# Shaping a nanobody against thioredoxin

The target is thioredoxin, a small redox protein, from Eubacteriales.

Target sequence: MKILELTEQNFEQYVMHSEKPVIVDFYAPWCAPCKSMAPVLEELSSEHPDCPIGKVNVDEYPNLAREFQVMSVPTFFLIKNGKPEKRVTGAVKKSELEKWCIQAES

Starting nanobody: QVQLVESGGGLVQPGGSLRLSCAASRSIESISIVGWYRQAPGKERESVASHWLLSSTYYADSVKGRFTISRDNAKNTVYLQMNSLKPEDTAVYYCTTFSFASMEESWGQGTQVTVSS

Co-folded model of the target and the binder:
Amino acid sequence: MKILELTEQNFEQYVMHSEKPVIVDFYAPWCAPCKSMAPVLEELSSEHPDCPIGKVNVDEYPNLAREFQVMSVPTFFLIKNGKPEKRVTGAVKKSELEKWCIQAES
Amino acid sequence: QVQLVESGGGLVQPGGSLRLSCAASRSIESISIVGWYRQAPGKERESVASHWLLSSTYYADSVKGRFTISRDNAKNTVYLQMNSLKPEDTAVYYCTTFSFASMEESWGQGTQVTVSS
């Protein structure tokens, strides 16, 4: 499963209109902790197809980052039914994000 | 905790219009997201519209172009203007707020909208 690059043009369809819970990763290309999360997110995405993952480059889409009040990267949200359910800032263990997918599906 | 009270629902003919209002018990000026959800009989609750702090808006595809969400900070009120109403819009409509600071949400008790000839 490929992690989707989210943009201002596709955010509504892929996140706000998703029938599945979505993890959104706010990141920057220069951010070393963000880079360390990339293989973790790829692994999680392949293991949980019912919990898609998208990422937002905050340098390219600062208005999205501001609307979500993202102050530092990486920041992760769980969005379900158009609503932010969970938020965490900083690099985190795969198991923490995995819990989000499991709890949202039940 | 914000208390929300919806009003403006009712019975309307197809093609008609209604304006829903949602009065908030506290200032909504700094609330991150205000929104409307609806639940039709036998269906799951669905997002209809949301208005974010920096004025991004999101709409369900089924209402895009017909419904408009707005907020009036001076009156602590959220509005949903519903035009070109269809029988499929029949549902209980709920006003919601969400704050990123607390990660807390509030819901009103709902107002019934019925679109029928």
């Amino acid at each position: 499963m490929k992690i989707l690059e989210l943009t201002e043009q596709n955010f509504e369809q892929y996140v706000m209109h998703s029938e599945k819970p979505v993890i959104v990763d706010f990141y920057a290309p220069w951010c070393a902790p963000c880079k360390s999360m990339a293989p973790v997110l790829e692994e999680l995405s392949s293991e949980h197809p019912d919990c898609p993952i998208g990422k937002v480059n905050v340098d390219e889409y600062p208005n999205l980052a501001r609307e979500f009040q993202v102050m530092s990267v990486p920041t992760f949200f769980l969005i379900k039914n158009g609503k932010p359910e969970k938020r965490v800032t900083g690099a985190v263990k795969k198991s923490e994000l995995e819990k989000w997918c499991i709890q949202a599906e039940s | 905790q914000v208390q929300l009270v919806e009003s403006g629902g009712g019975l309307v003919q197809p093609g008609g219009s209604l304006r829903l209002s949602c009065a908030a018990s506290r200032s909504i000026e700094s609330i991150s997201i205000v929104g409307w959800y609806r639940q039709a009989p036998g269906k799951e609750r669905e997002s209809v519209a949301s208005h974010w702090l920096l004025s991004s808006t999101y709409y369900a595809d089924s209402v895009k172009g017909r419904f408009t969400i707005s907020r009036d900070n001076a009156k602590n009120t959220v509005y949903l203007q519903m035009n070109s109403l269809k029988p499929e819009d029949t549902a209980v409509y709920y006003c919601t707020t969400f704050s990123f600071a607390s990660m807390e949400e509030s819901w009103g008790q709902g107002t019934q909208v019925t679109v029928s000839s």

The site spans helical target residues, including F11, E12, M16, E67 and F68, and strand residues, including F77, K83, P84 and R87. The nanobody, the binder here, meets it mainly through its CDR2 and CDR3 loops. Numbering runs sequentially along each chain, without an antibody scheme. All structures and changes in binding are computed, not measured.

Each candidate is built on, and compared with, the best design so far.

## 1. What does S to L at position 56 do?

It is predicted to boost binding and is carried forward. In CDR2, serine contacts only the target's E67. Leucine gives up the side-chain hydrogen bond, keeps the backbone one and reaches F11, E12 and M16, probably covering greasy surface that serine leaves bare.

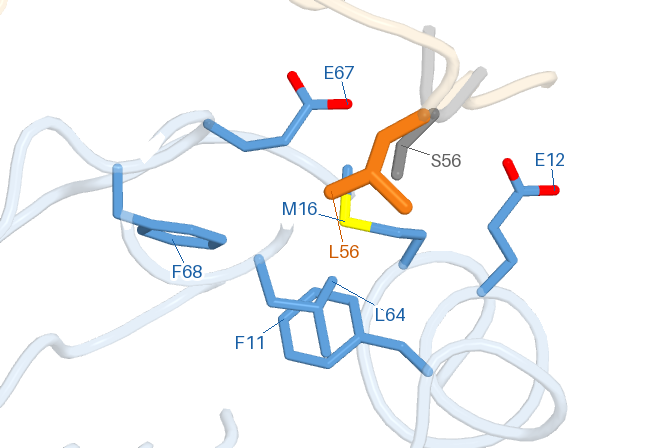
S to L at position 56 near target F11, M16 and E67, with the old side chain gray, the new orange and target residues blue. Dashes in these pictures mark polar contacts in a single prediction; the discussion ignores those that don't recur across predictions.

## 2. How about I to L at position 33 with E to W at position 105?

Predicted binding is much weaker. CDR1's residue 33 loses the target's P84, while CDR3's residue 105 trades its salt bridge with target K83 for packing against K83 and P84. Neither edit can be blamed alone.

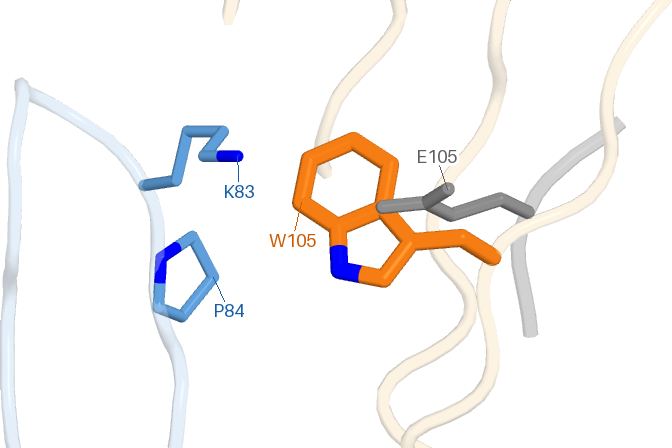
E to W at position 105, beside target K83 and P84.

## 3. What follows from L to G at position 54?

This CDR2 edit is predicted to be harmful. Leucine rests against the target's N63, R66 and E67, whereas glycine retains only the backbone hydrogen bond to E67. Lost packing and a floppier loop are plausible causes.

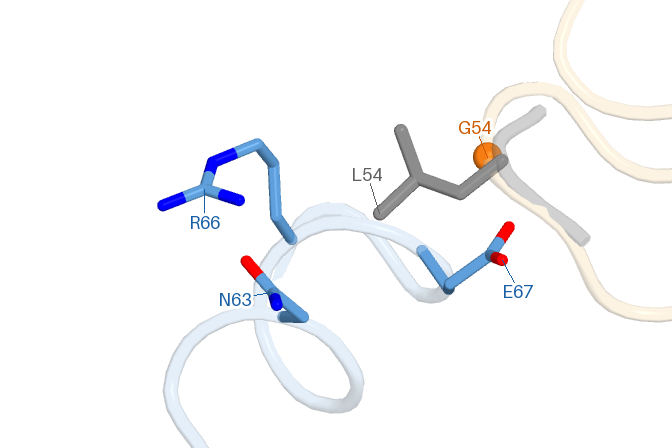
L to G at position 54, near target N63, R66 and E67.

## 4. How does L to R at position 56 fare?

The candidate is less likely to bind, by the model. Arginine forms a salt bridge with the target's E8 but leaves F11, E12 and M16. The charge pair apparently cannot replace leucine's nonpolar cover.

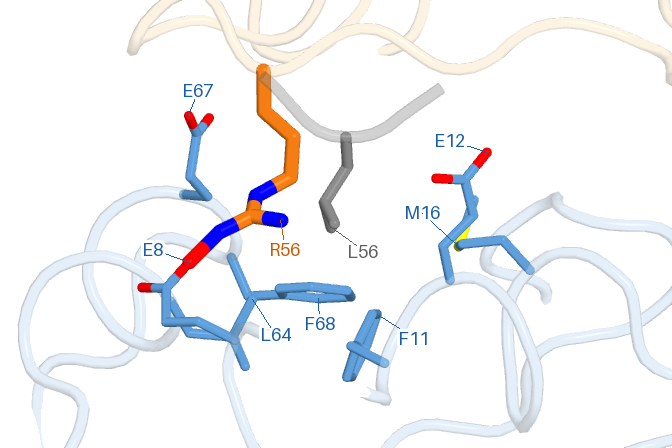
L to R at position 56, near target E8, F11 and M16.

## 5. What about Y to K at position 58?

It is predicted to diminish binding sharply. This CDR2 tyrosine lies against the target's M16, N81 and G82. Lysine hydrogen-bonds to the M16 backbone but packs against only G82, suggesting that the broad ring matters.

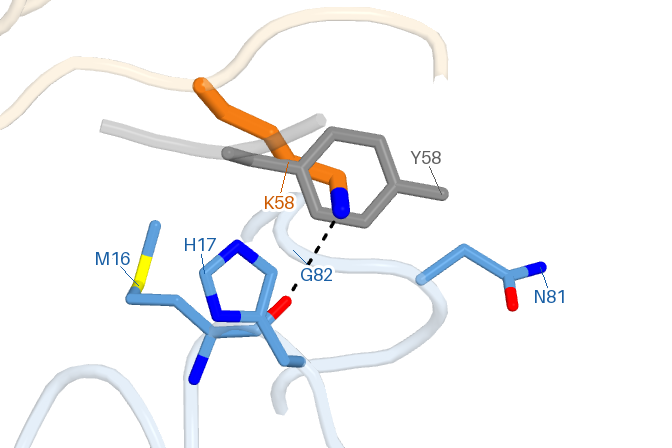
Y to K at position 58, near target M16, N81 and G82.

## 6. What happens with L to R at position 54?

Predicted binding becomes far weaker. Arginine loses leucine's packing against the target's N63 and R66 and puts a positive charge near R66, which likely repels it. Binder residues 56 and 57 also lose backbone hydrogen bonds.

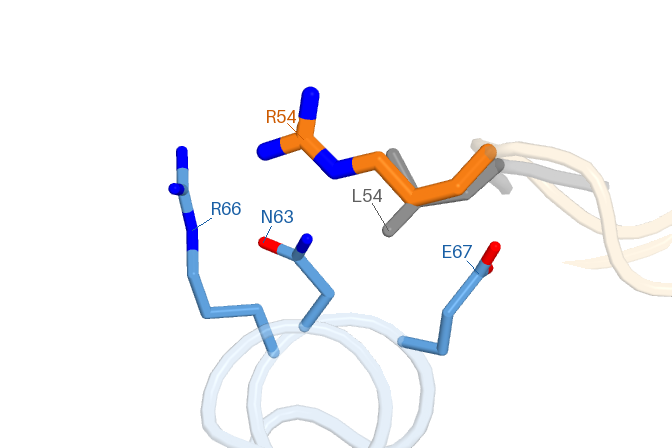
L to R at position 54, near target R66 and E67.

## 7. What is the effect of E to G at position 105?

The edit is predicted to be harmless, but offers no gain and is not kept. The salt bridge to target K83 disappears without replacement. It seems to contribute little, as is common for charge pairs exposed to water.

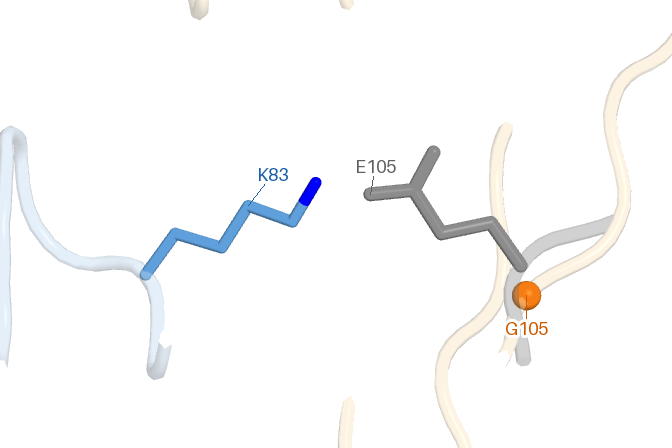
E to G at position 105, beside target K83.

## 8. Where does L to F at position 54 lead?

It leads to weaker predicted binding. Phenylalanine still meets the target's R66 and E67 but misses N63, and binder residues 56 and 57 lose their contacts with target E12. Nonpolar character alone seems insufficient, so shape may matter too.

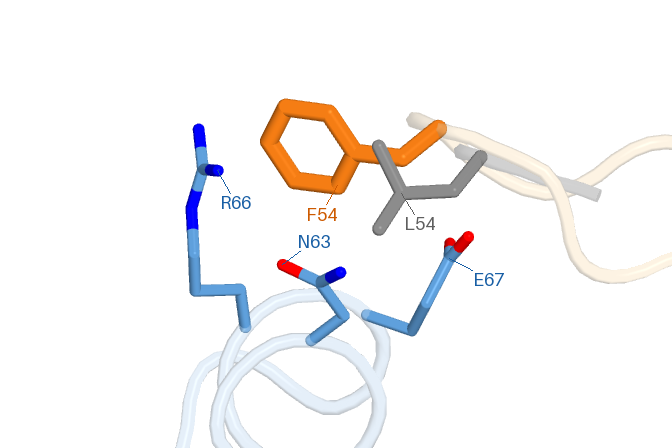
L to F at position 54, near target N63, R66 and E67.

## 9. What do T to D at position 57 and F to L at position 100 do together?

Predicted binding is essentially unchanged, and neither is kept. In CDR2, aspartate preserves threonine's backbone hydrogen bond to target E12. In CDR3, leucine matches phenylalanine's packing against target F68, Q69, F77 and P84, adding a backbone hydrogen bond to R87.

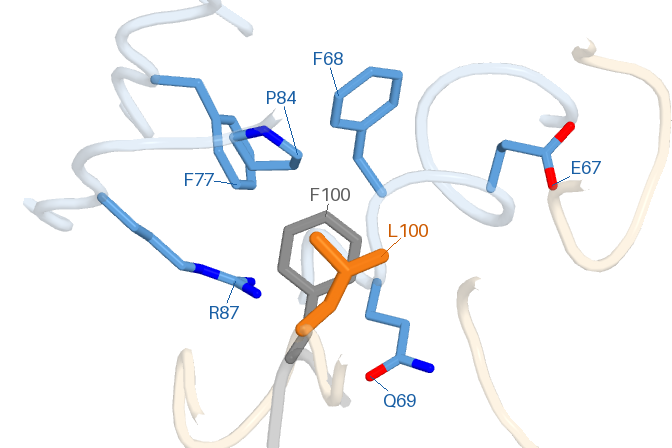
F to L at position 100, near target F68, F77 and R87.

## 10. How do L to S at position 54 and L to I at position 56 fare?

The candidate is far less likely to bind, by the model. Both leucines lie against the target's E67 beforehand. Afterward the binder cannot be placed reliably, so its contacts and each edit's share of the loss are unknown.

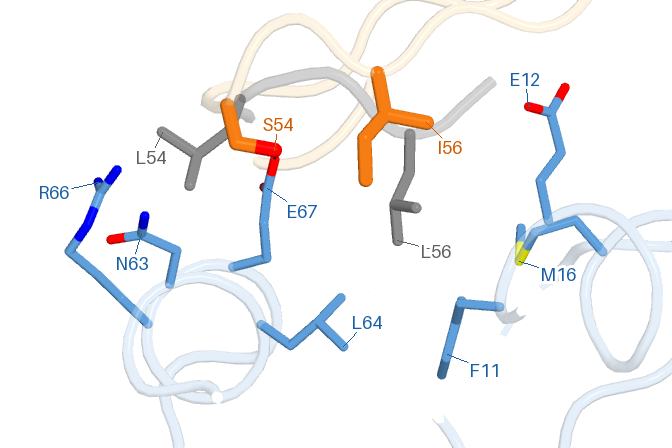
L to S at position 54 and L to I at position 56, near target M16, R66 and E67.

## 11. What comes of F to I at position 100?

It is predicted to be helpful and joins the best design so far. Isoleucine keeps the target's F68, F77 and P84, drops Q69 and gains a backbone hydrogen bond to R87. Leucine makes that bond too in candidate 9, without a net gain, so the contacts do not fully explain this result.

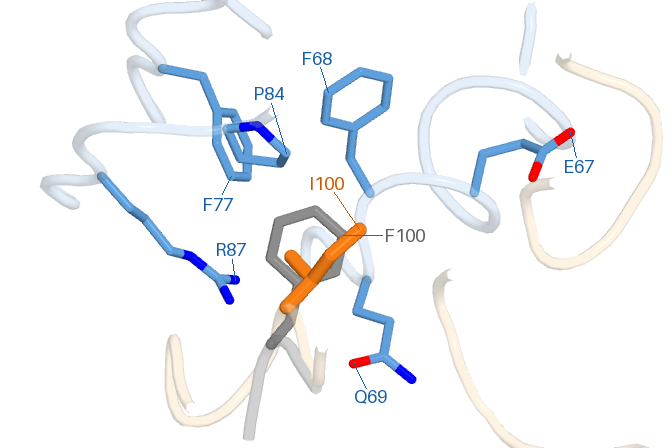
F to I at position 100, near target F68, F77 and P84.

## 12. What about S to L at position 50 with F to I at position 98?

Predicted binding is stronger, and both are carried forward. In CDR2, serine only grazes the target's G82, while leucine presses against G82 and K83. In CDR3, isoleucine keeps phenylalanine's contact with K83 but releases P84. Binder W52 gains a hydrogen bond to the G82 backbone. The pair may fit this stretch more snugly, though neither edit is tested alone.

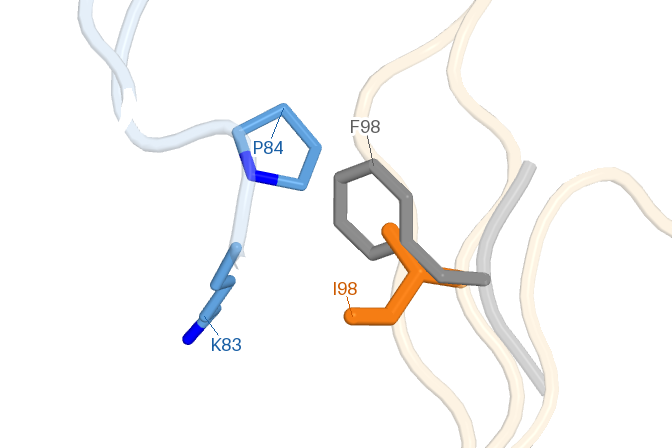
F to I at position 98, beside target K83 and P84.

## 13. What does I to F at position 33 change?

It is predicted to diminish binding. The ring keeps the target's P84 and adds K83, but binder L50 loses K83 and binder W52 loses its bond to G82. The extra bulk may displace these neighbors.

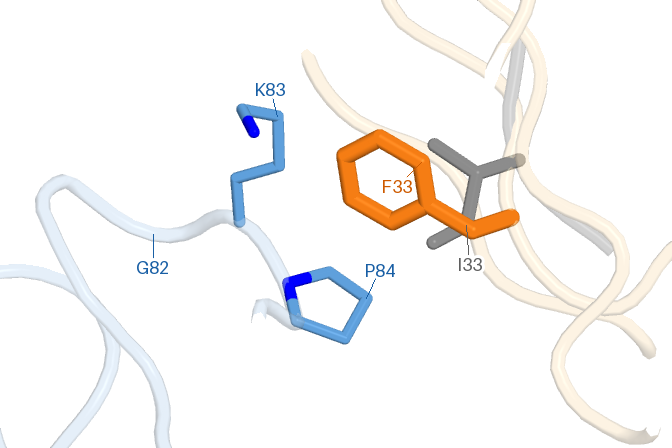
I to F at position 33, near target G82, K83 and P84.

## 14. What follows from L to I at position 50 with L to P at position 53?

The pair is predicted to be neutral and is not kept. Isoleucine meets the target's G82 and K83 as leucine does. Proline, lacking an amide hydrogen, loses residue 53's backbone bond to target E67. Binder W52 newly reaches target I79, perhaps compensating.

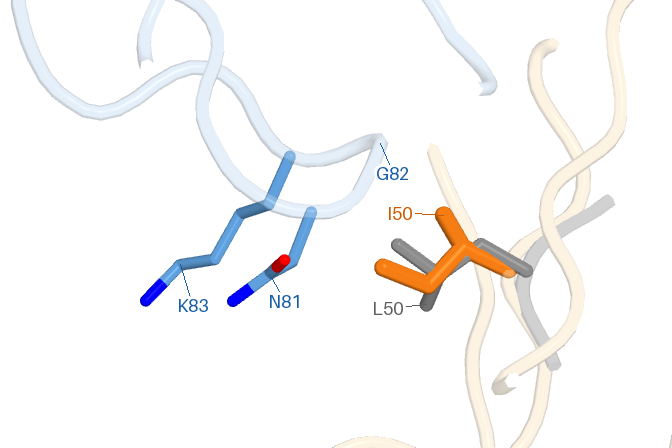
L to I at position 50, near target G82 and K83.

## 15. How does Y to W at position 58 compare?

Predicted binding stays about level, so tyrosine remains. Tryptophan covers the same target residues, M16, N81 and G82, and adds a hydrogen bond to the N81 backbone. Either aromatic ring appears to serve.

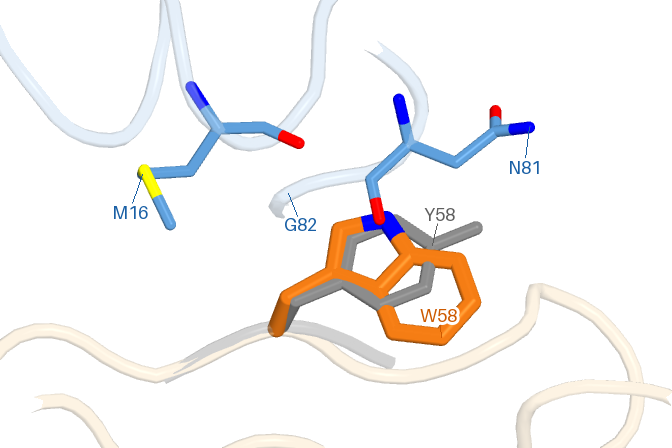
Y to W at position 58, near target M16, N81 and G82.

## 16. What happens with I to F at position 33 and S to T at position 99?

Together they are predicted to be harmful. CDR3's residue 99 has no lasting target contact before or after. Phenylalanine again adds target K83 while binder L50 and W52 lose contacts. That edit alone does likewise in candidate 13, making it the likelier cause.

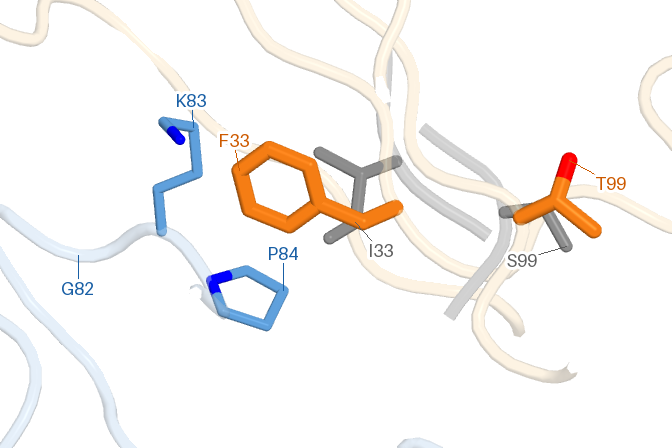
I to F at position 33 and S to T at position 99, with target G82, K83 and P84.

## 17. How about I to F at position 31 with I to F at position 33?

This candidate is much less likely to bind, by the model. CDR1's residue 31 makes no stable target contact either way, and residue 33 keeps target P84. Binder L50 and W52 again lose contacts, as does L56. Residue 31's contacts do not explain the steeper drop.

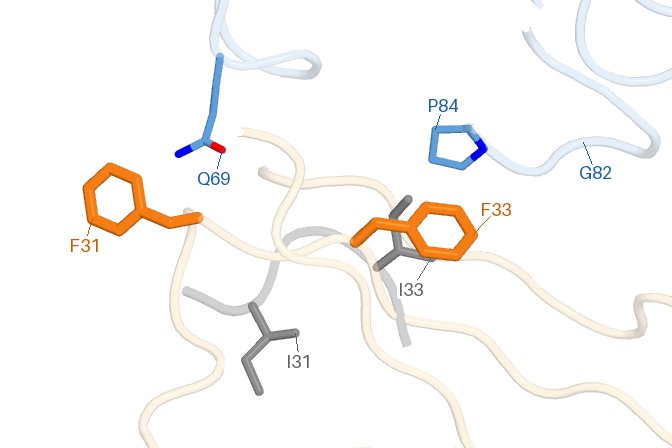
I to F at positions 31 and 33, with target Q69, G82 and P84.

## 18. What is the effect of L to A at position 56?

Predicted binding is weaker. Leucine by now spans the target's F11, E12, M16, E67 and F68. Alanine touches only E12 and loses the backbone bond to E67, and is presumably too short to fill the patch.

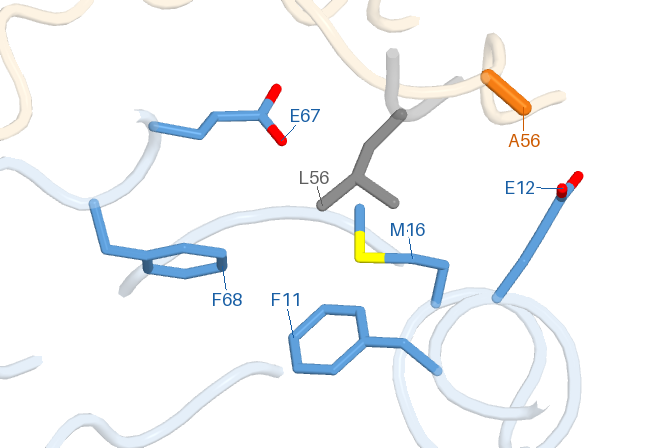
L to A at position 56, near target F11, E12, M16 and F68.

## 19. What does L to R at position 56 do in this background?

It is predicted to diminish binding. Arginine keeps the target's F11 and M16 and forms salt bridges with E12 and E67, but loses F68. Binder residues 53, 54 and 56 lose their backbone bonds to E67, so accommodating the long, charged chain may unseat the loop.

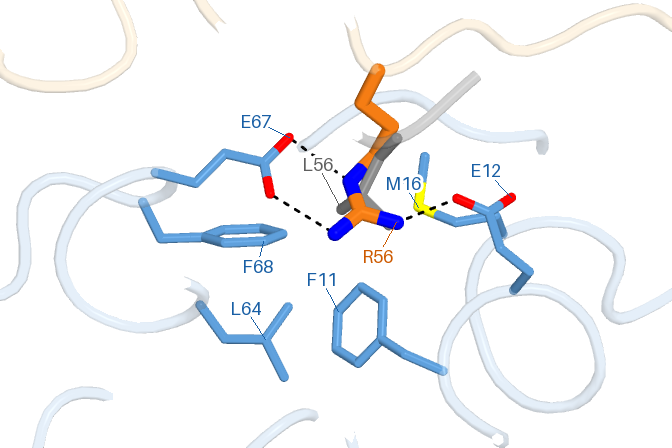
L to R at position 56, near target E12, M16, E67 and F68.

## What does this target want from a binder?

Candidate 12 is the best overall, with leucines at positions 50 and 56 and isoleucines at 98 and 100. It is predicted to bind far more strongly than the starting nanobody.

Final sequence: QVQLVESGGGLVQPGGSLRLSCAASRSIESISIVGWYRQAPGKERESVALHWLLSLTYYADSVKGRFTISRDNAKNTVYLQMNSLKPEDTAVYYCTTISIASMEESWGQGTQVTVSS

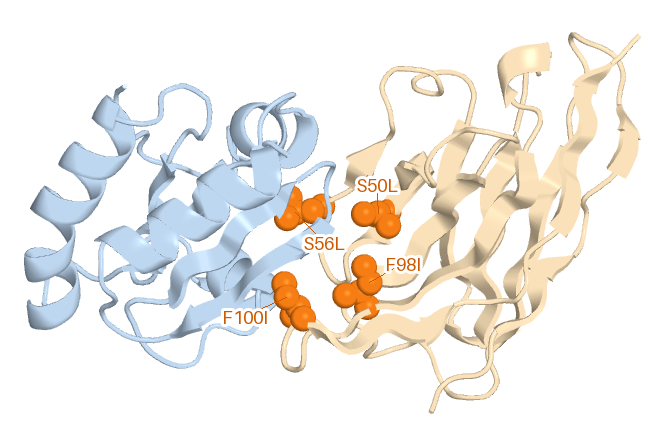
The final complex, with the target pale blue, the binder pale orange and side chains that differ from the start as orange spheres.

The predictions favor a CDR2 whose backbone hydrogen-bonds to the target's E67 and E12, supported by well-fitted nonpolar side chains. They favor leucine at binder position 56 over target F11, M16 and F68, leucine at 54 beside R66 and E67, and tyrosine or tryptophan at 58. Binder W52, never varied, lies centrally against target M16, E67, F68 and P84.

Toward the strands, they favor isoleucine at binder position 100 against target F68, F77 and P84, and at 33 against P84. Leucine at 50 and isoleucine at 98 are favored as a pair beside target K83, while the salt bridge from binder position 105 looks dispensable.

The predictions argue against positive charge at binder positions 54, 56 and 58, very small residues at 54 and 56, and phenylalanine at 33 or 54. Despite the site's many charges, close nonpolar fit appears to count for more than added salt bridges.